Side-chain changes in a minibinder designed against cytochrome c

The target was a bacterial cytochrome c, with the sequence: MTRHVVTLALLLASPLAFAQDQGKALYTANCMACHGAKGDGNGPAAIALDPKPRSFSDAAFWEGKTNEDIKKVIKTGKPGTAMAPFPQLSDADVAALTTYLRTFEPKP

The starting minibinder had the sequence: SPRVVAALIREADRLLRESGSPQAIALQNVLDFLVRKVGRARPSELPKLARSLRHAIRAIRQVFARDAANQ

Predicted structure:
């Protein structure tokens, strides 16, 4: 009991670092097999899929994209594709994942 | 052939159940997508779906082999 409480508190002790680590962990578990470690849409499962997974390294993808647009796709998926909804992810999880996805956006 | 497709689905499902990989959620979503396509497919579409299922099985094995090597 006591050890579990202390462990939970340590996980929450650094909110910014926790959020960054959480976003990467969520990406690894939920996204990377399709979207790839570099976010380029070339994960190991990509060849099984039509349409091909989205490349987050494509600047055109990010044109006019808000964080709310990204969160909506994570929560609801894209019908007719392998991009399934993720209803098990909390709003905080979706926000952390969205922040991590932004790290793939090419700089001008 | 429906039998070939069913056998490929069973093999992919078995491999995913045996997985300890952190990437298993994404791979399960790939399998679920292909299973839904099979359920709506005309018989003429089954050979293409069998090829997609074979690609998915290869991806699952590749991910597990990489994770095992990183132990």
């Amino acid at each position: 009991m006591t050890r579990h409480v202390v462990t939970l508190a340590l996980l929450l002790a650094s909110p910014l670092a926790f959020a960054q680590d959480q976003g990467k962990a969520l990406y690894t578990a939920n996204c990377m097999a399709c979207h790839g470690a570099k976010g380029d849409g070339n994960g190991p499962a990509a060849i099984a899929l039509d349409p091909k997974p989205r490349s987050f390294s494509d600047a055109a993808f990010w044109e006019g994209k808000t964080n709310e647009d990204i969160k909506k796709v994570i929560k609801t998926g894209k019908p007719g594709t392998a991009m399934a909804p993720f209803p098990q992810l909390s709003d905080a999880d979706v926000a952390a994942l969205t922040t991590y996805l932004r790290t793939f956006e090419p700089k001008p | 052939s429906p039998r070939v497709v069913a056998a490929l689905i069973r093999e992919a499902d078995r491999l995913l159940r045996e997985s300890g990989s952190p990437q298993a959620i994404a791979l399960q979503n790939v399998l679920d997508f292909l299973v839904r396509k099979v359920g709506r497919a005309r018989p003429s579409e089954l050979p293409k779906l069998a090829r997609s299922l074979r690609h998915a099985i290869r991806a699952i094995r590749q991910v597990f082999a990489r994770d095992a090597a990183n132990q």

All structures were computed, and the effect of each swap was inferred from a prediction of the interface rather than measured.

The first variant, Phe33His in the binder's second helix, was predicted to be harmless. Histidine lay against the target's loop residues Thr81 and Ala82, as phenylalanine had, suggesting that a smaller, more polar ring could serve there. With no clear gain, the starting sequence remained the working design.

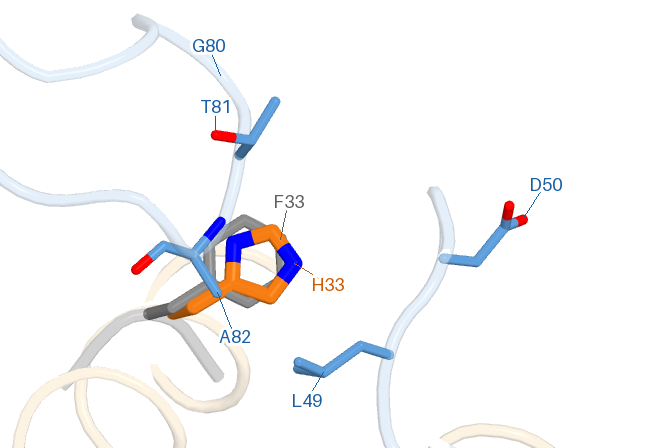
Phe33His near target Thr81 and Ala82, with the old side chain in gray, the new one in orange and target residues in blue. Only one of the repeated predictions is pictured each time, with dashes for its possible hydrogen bonds; some don't hold up in repeat predictions, and the text doesn't count them.

Leu27Val, in the same helix, was predicted to be very harmful. Leucine had rested on the target's Ala33, whereas the variant could not be placed reliably on the target. Valine is shorter and branches next to the backbone, so it may have fitted this contact poorly.

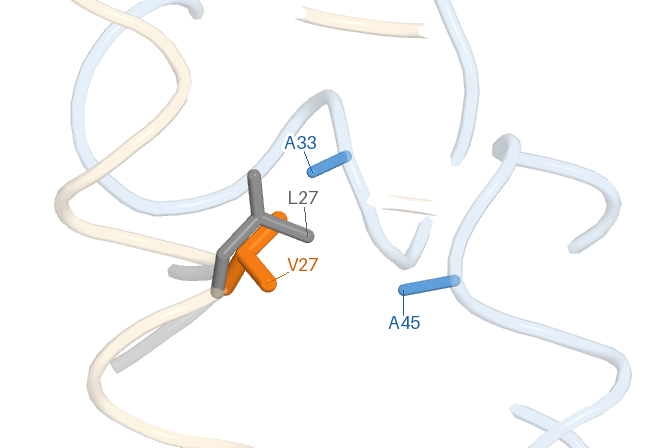
Leu27Val with target Ala33 and Ala45.

Gln23Trp was also predicted to be severely harmful. The glutamine had touched the target's Met32 and hydrogen-bonded to the backbone of its Ala33. No dependable arrangement emerged with tryptophan, whose large, rigid rings may have been too bulky for this site.

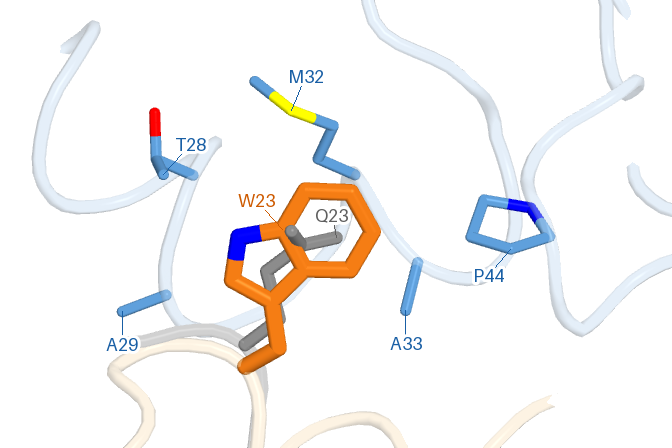
Gln23Trp with target Ala29, Met32 and Ala33.

The prediction for Phe33Leu was that it would be harmful. The docking became uncertain, leaving no clear counterpart to the ring's contact with target Thr81 and Ala82. Since histidine had been tolerated, a flat ring seemed to matter more here than hydrophobicity alone.

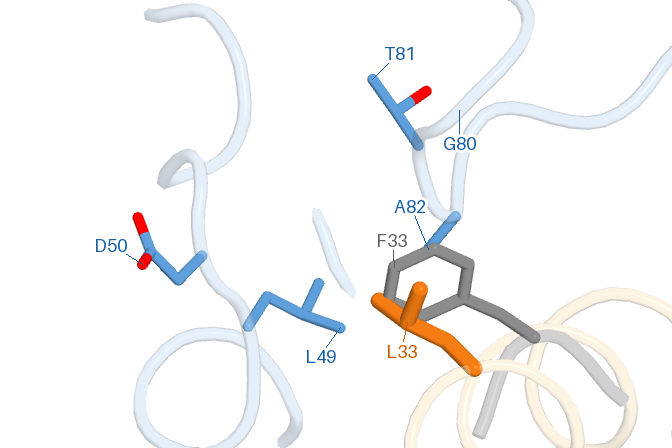
Phe33Leu with target Gly80, Thr81 and Ala82.

Asn29Asp, again in the second helix, was predicted to be highly harmful. Asparagine had sat against the target's Ala84, but the variant found no well-defined position. The two side chains have almost the same shape, so the likely cost was placing a negative charge beside a nonpolar residue, or losing the amide's ability to donate hydrogen bonds.

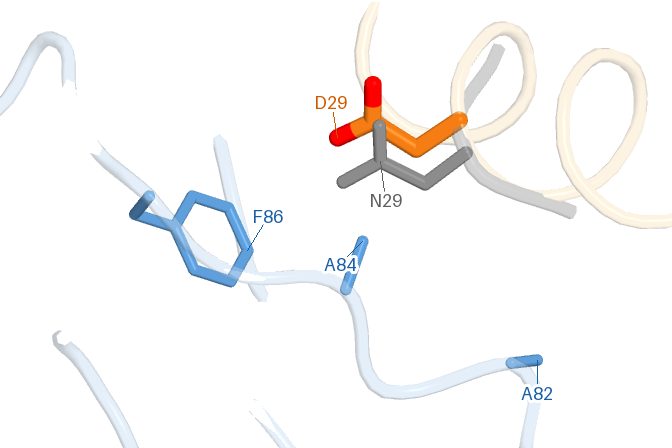
Asn29Asp with target Ala82, Ala84 and Phe86.

Val30Ser and Phe33Tyr together were predicted to be very harmful. Valine had met the target's Leu49 and phenylalanine its Thr81 and Ala82, and the new complex was too uncertain to interpret. Serine removes nonpolar surface and tyrosine adds a hydroxyl that needs room, but their effects could not be separated.

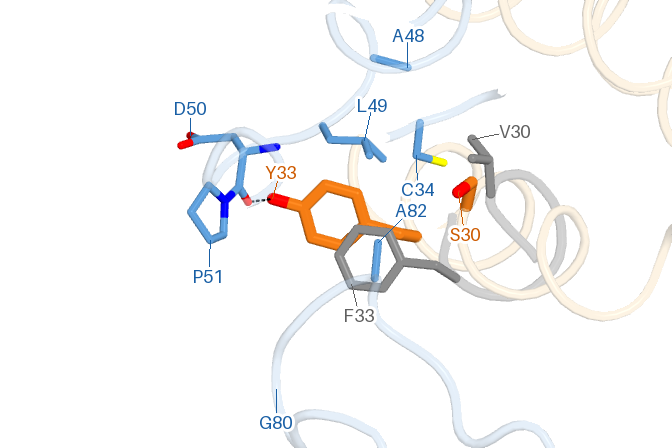
Val30Ser and Phe33Tyr with target Leu49, Gly80 and Ala82.

Leu27Ile was predicted to be harmful. The leucine's contact with target Ala33 gave way to an unresolved docking. Isoleucine matches leucine in size but branches next to the backbone, as valine does, which suggested that this position was sensitive to shape.

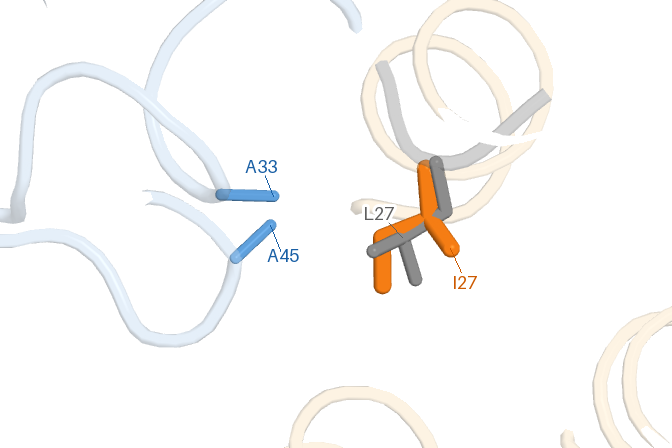
Leu27Ile with target Ala33 and Ala45.

For Ala26Asp, in the second helix, the predicted effect was neutral. Alanine had touched the target's Asn30 and shared a main-chain hydrogen bond with its Ala29. Aspartate kept the Asn30 contact and lost that bond, but reached target Ala33 and hydrogen-bonded to the backbone of Cys31 and Ala33. The new bonds may only have offset the lost one and the cost of shielding a charge from water. The swap was not kept.

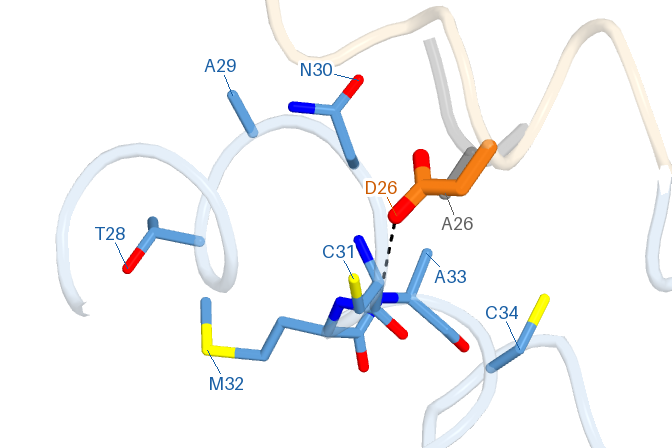
Ala26Asp with target Ala29, Asn30, Cys31 and Ala33.

Combining Phe33Ile with Ala56Met, in the third helix, was predicted to be severely harmful. Phenylalanine had covered target Thr81 and Ala82, while the alanine had only grazed target Ala48. The variant had no trustworthy placement, and this result alone could not distinguish loss of the ring from crowding by methionine.

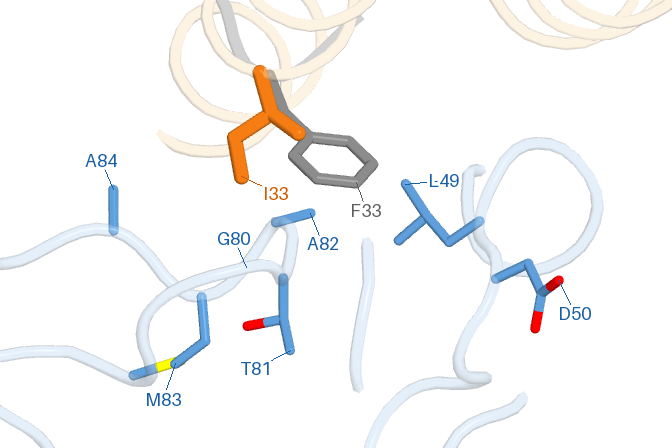
Phe33Ile near target Thr81 and Ala82, with the variant superimposed on the earlier design's pose.

On its own, Phe33Ile was predicted to be very harmful too, so the methionine was not needed to explain the preceding result. The fit against target Thr81 and Ala82 could no longer be established. Like leucine, isoleucine offers a branched aliphatic surface, apparently a poor substitute for a ring on this loop.

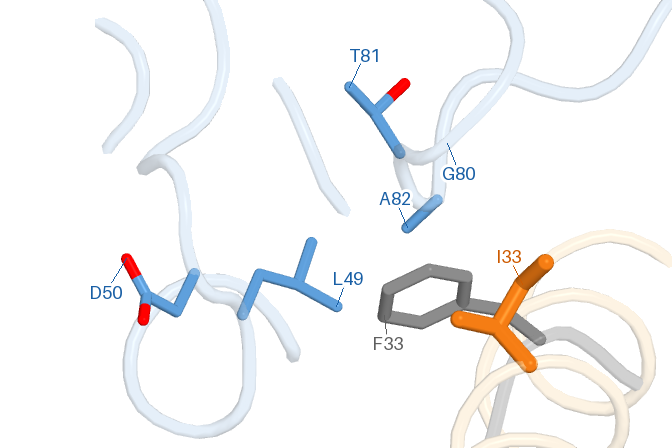
Phe33Ile with target Gly80, Thr81 and Ala82.

Ala59Leu, in the third helix, was predicted to be highly harmful. Alanine's methyl group had nestled against the target's Pro44 and Ala45, and with leucine the docking was indeterminate. The larger side chain probably held the helix away from this loop.

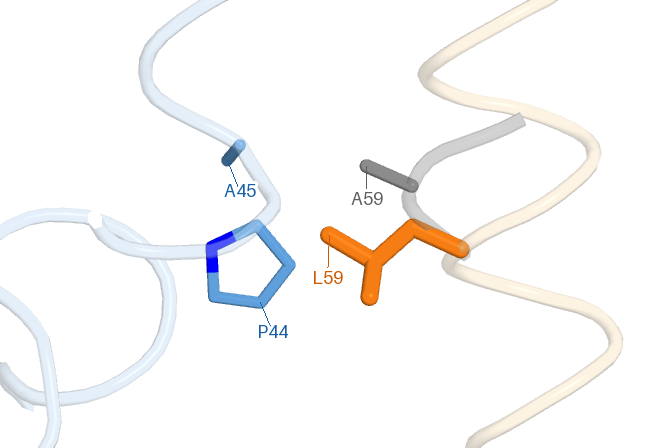
Ala59Leu with target Pro44 and Ala45.

The pairing of Leu27Ile with Gln62Met was predicted to be harmful. Leucine had contacted target Ala33, and the glutamine, in the third helix, had just brushed target Pro44. As with Leu27Ile alone, no reliable complex formed, so methionine gave no sign of compensating.

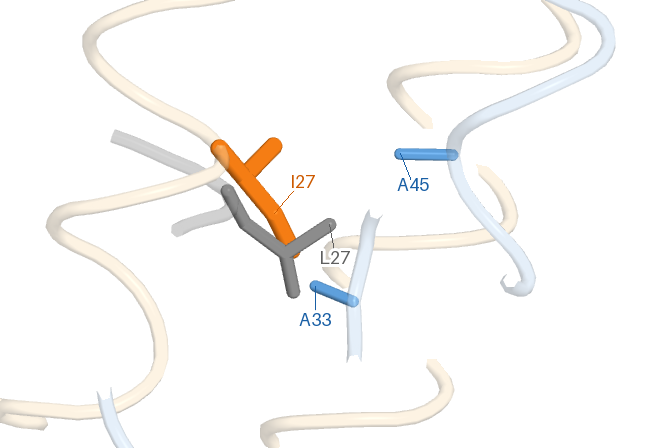
Leu27Ile with target Ala33 and Ala45.

Ala26Pro together with Phe33His was predicted to be helpful, and this variant became the working design. Proline kept the contact with target Asn30 but not the main-chain hydrogen bond to Ala29, while histidine stayed on Thr81 and Ala82. The binder's Pro22 gained a contact with target Ala29. Because Phe33His alone had been neutral, the gain probably involved the proline, though it was never tested separately. Its rigid ring may have steadied the start of the second helix, where proline is most easily accommodated.

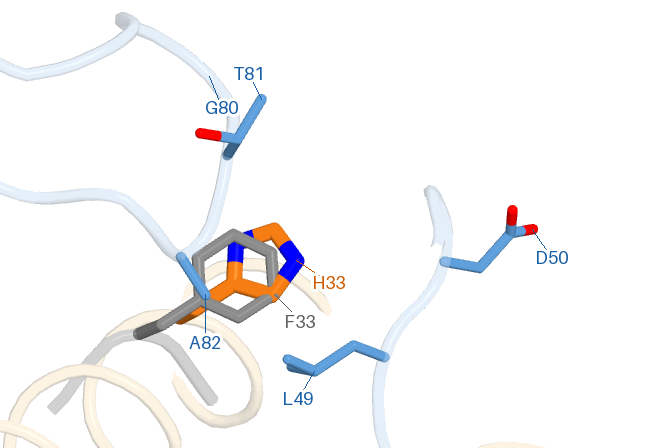
Phe33His with target Leu49, Thr81 and Ala82.

In this new background, Gln23Ser was predicted to be helpful and was carried forward. The glutamine had by then been lying against target Ala29, whereas serine only skimmed Thr28 and Ala29. Elsewhere, the binder's Lys48 formed a salt bridge with target Asp50. Taken with the tryptophan result, this suggested that less bulk at position 23 let the binder settle more comfortably.

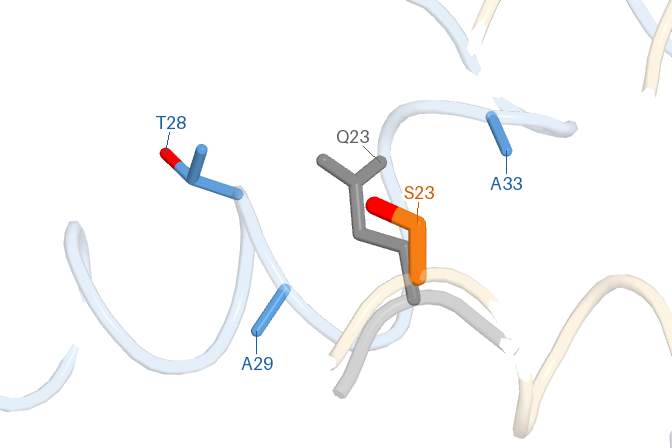
Gln23Ser with target Thr28, Ala29 and Ala33.

Ile60Met, in the third helix, was predicted to be helpful as well, and joined the working design. Neither side chain made lasting contact with the target, and the salt bridge from binder Lys48 to target Asp50 disappeared. The contacts therefore did not explain the gain, although a change in the binder's internal packing was possible.

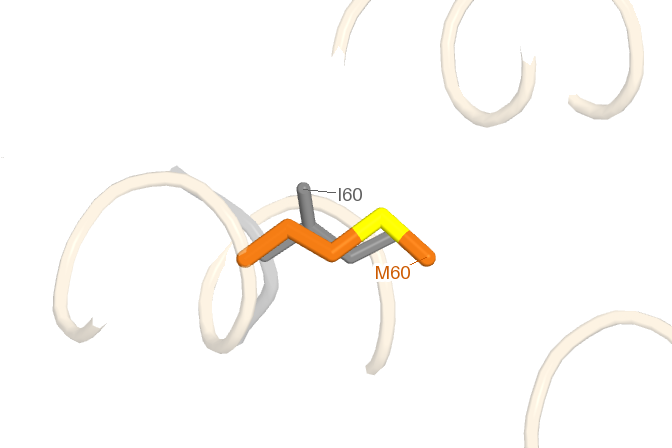
Ile60Met, with no target residue near enough to be drawn.

Ala59Gly was predicted to be very harmful and was not kept. Without the methyl group, the contact with target Pro44 and Ala45 became marginal, and a new contact between binder Val63 and target Ala33 did not make up for it. Glycine also tends to destabilize helices. With leucine disfavored too, alanine appeared to be the size this site suited.

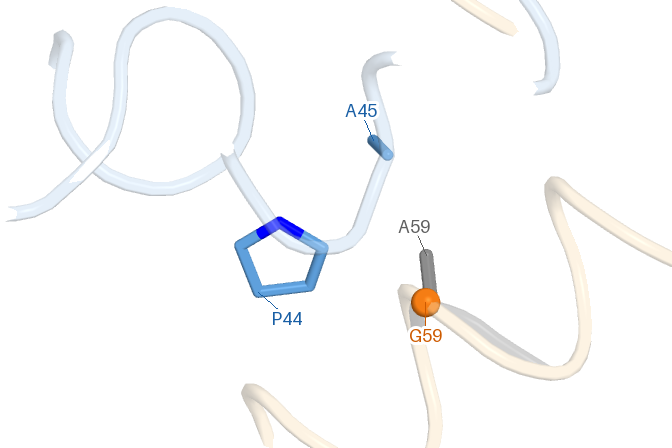
Ala59Gly with target Pro44 and Ala45.

The best design thus carried Gln23Ser, Ala26Pro, Phe33His and Ile60Met. Its interface was confidently modelled and was predicted to be far better than that of the starting design.

Its sequence was: SPRVVAALIREADRLLRESGSPSAIPLQNVLDHLVRKVGRARPSELPKLARSLRHAIRAMRQVFARDAANQ

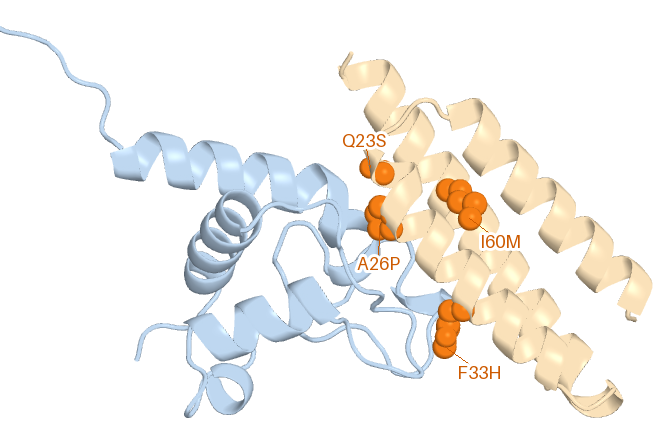
The final complex, with the target in pale blue, the binder in pale orange and the side chains that differ from the start as orange spheres.

Overall, the predictions favored a close, largely nonpolar fit from two binder helices. In the second helix, Pro22, Pro26 and Leu27 met the target's Ala29, Asn30 and Ala33, respectively, and Asn29 and Val30 met its Ala84 and Leu49. His33 lay on target Thr81 and Ala82, and Lys37 hydrogen-bonded to the backbone of target Asp50. In the third helix, His55 rested on target Ile47 and Ala48, Ala59 on Pro44 and Ala45, and Val63 on Pro44. Several of these binder positions were never varied alone, so their requirements remained open.

The preferred side chains were a small one at binder position 23, leucine at 27, a neutral amide at 29, a phenylalanine or histidine ring at 33 and alanine at 59. Proline at 26, in company with His33, and methionine at 60, away from the interface, were also favored. The predictions argued against tryptophan at 23, branching next to the backbone at 27, a negative charge at 29, leucine or isoleucine at 33, the pairing of Ser30 with Tyr33, and either enlarging or removing the methyl group at 59.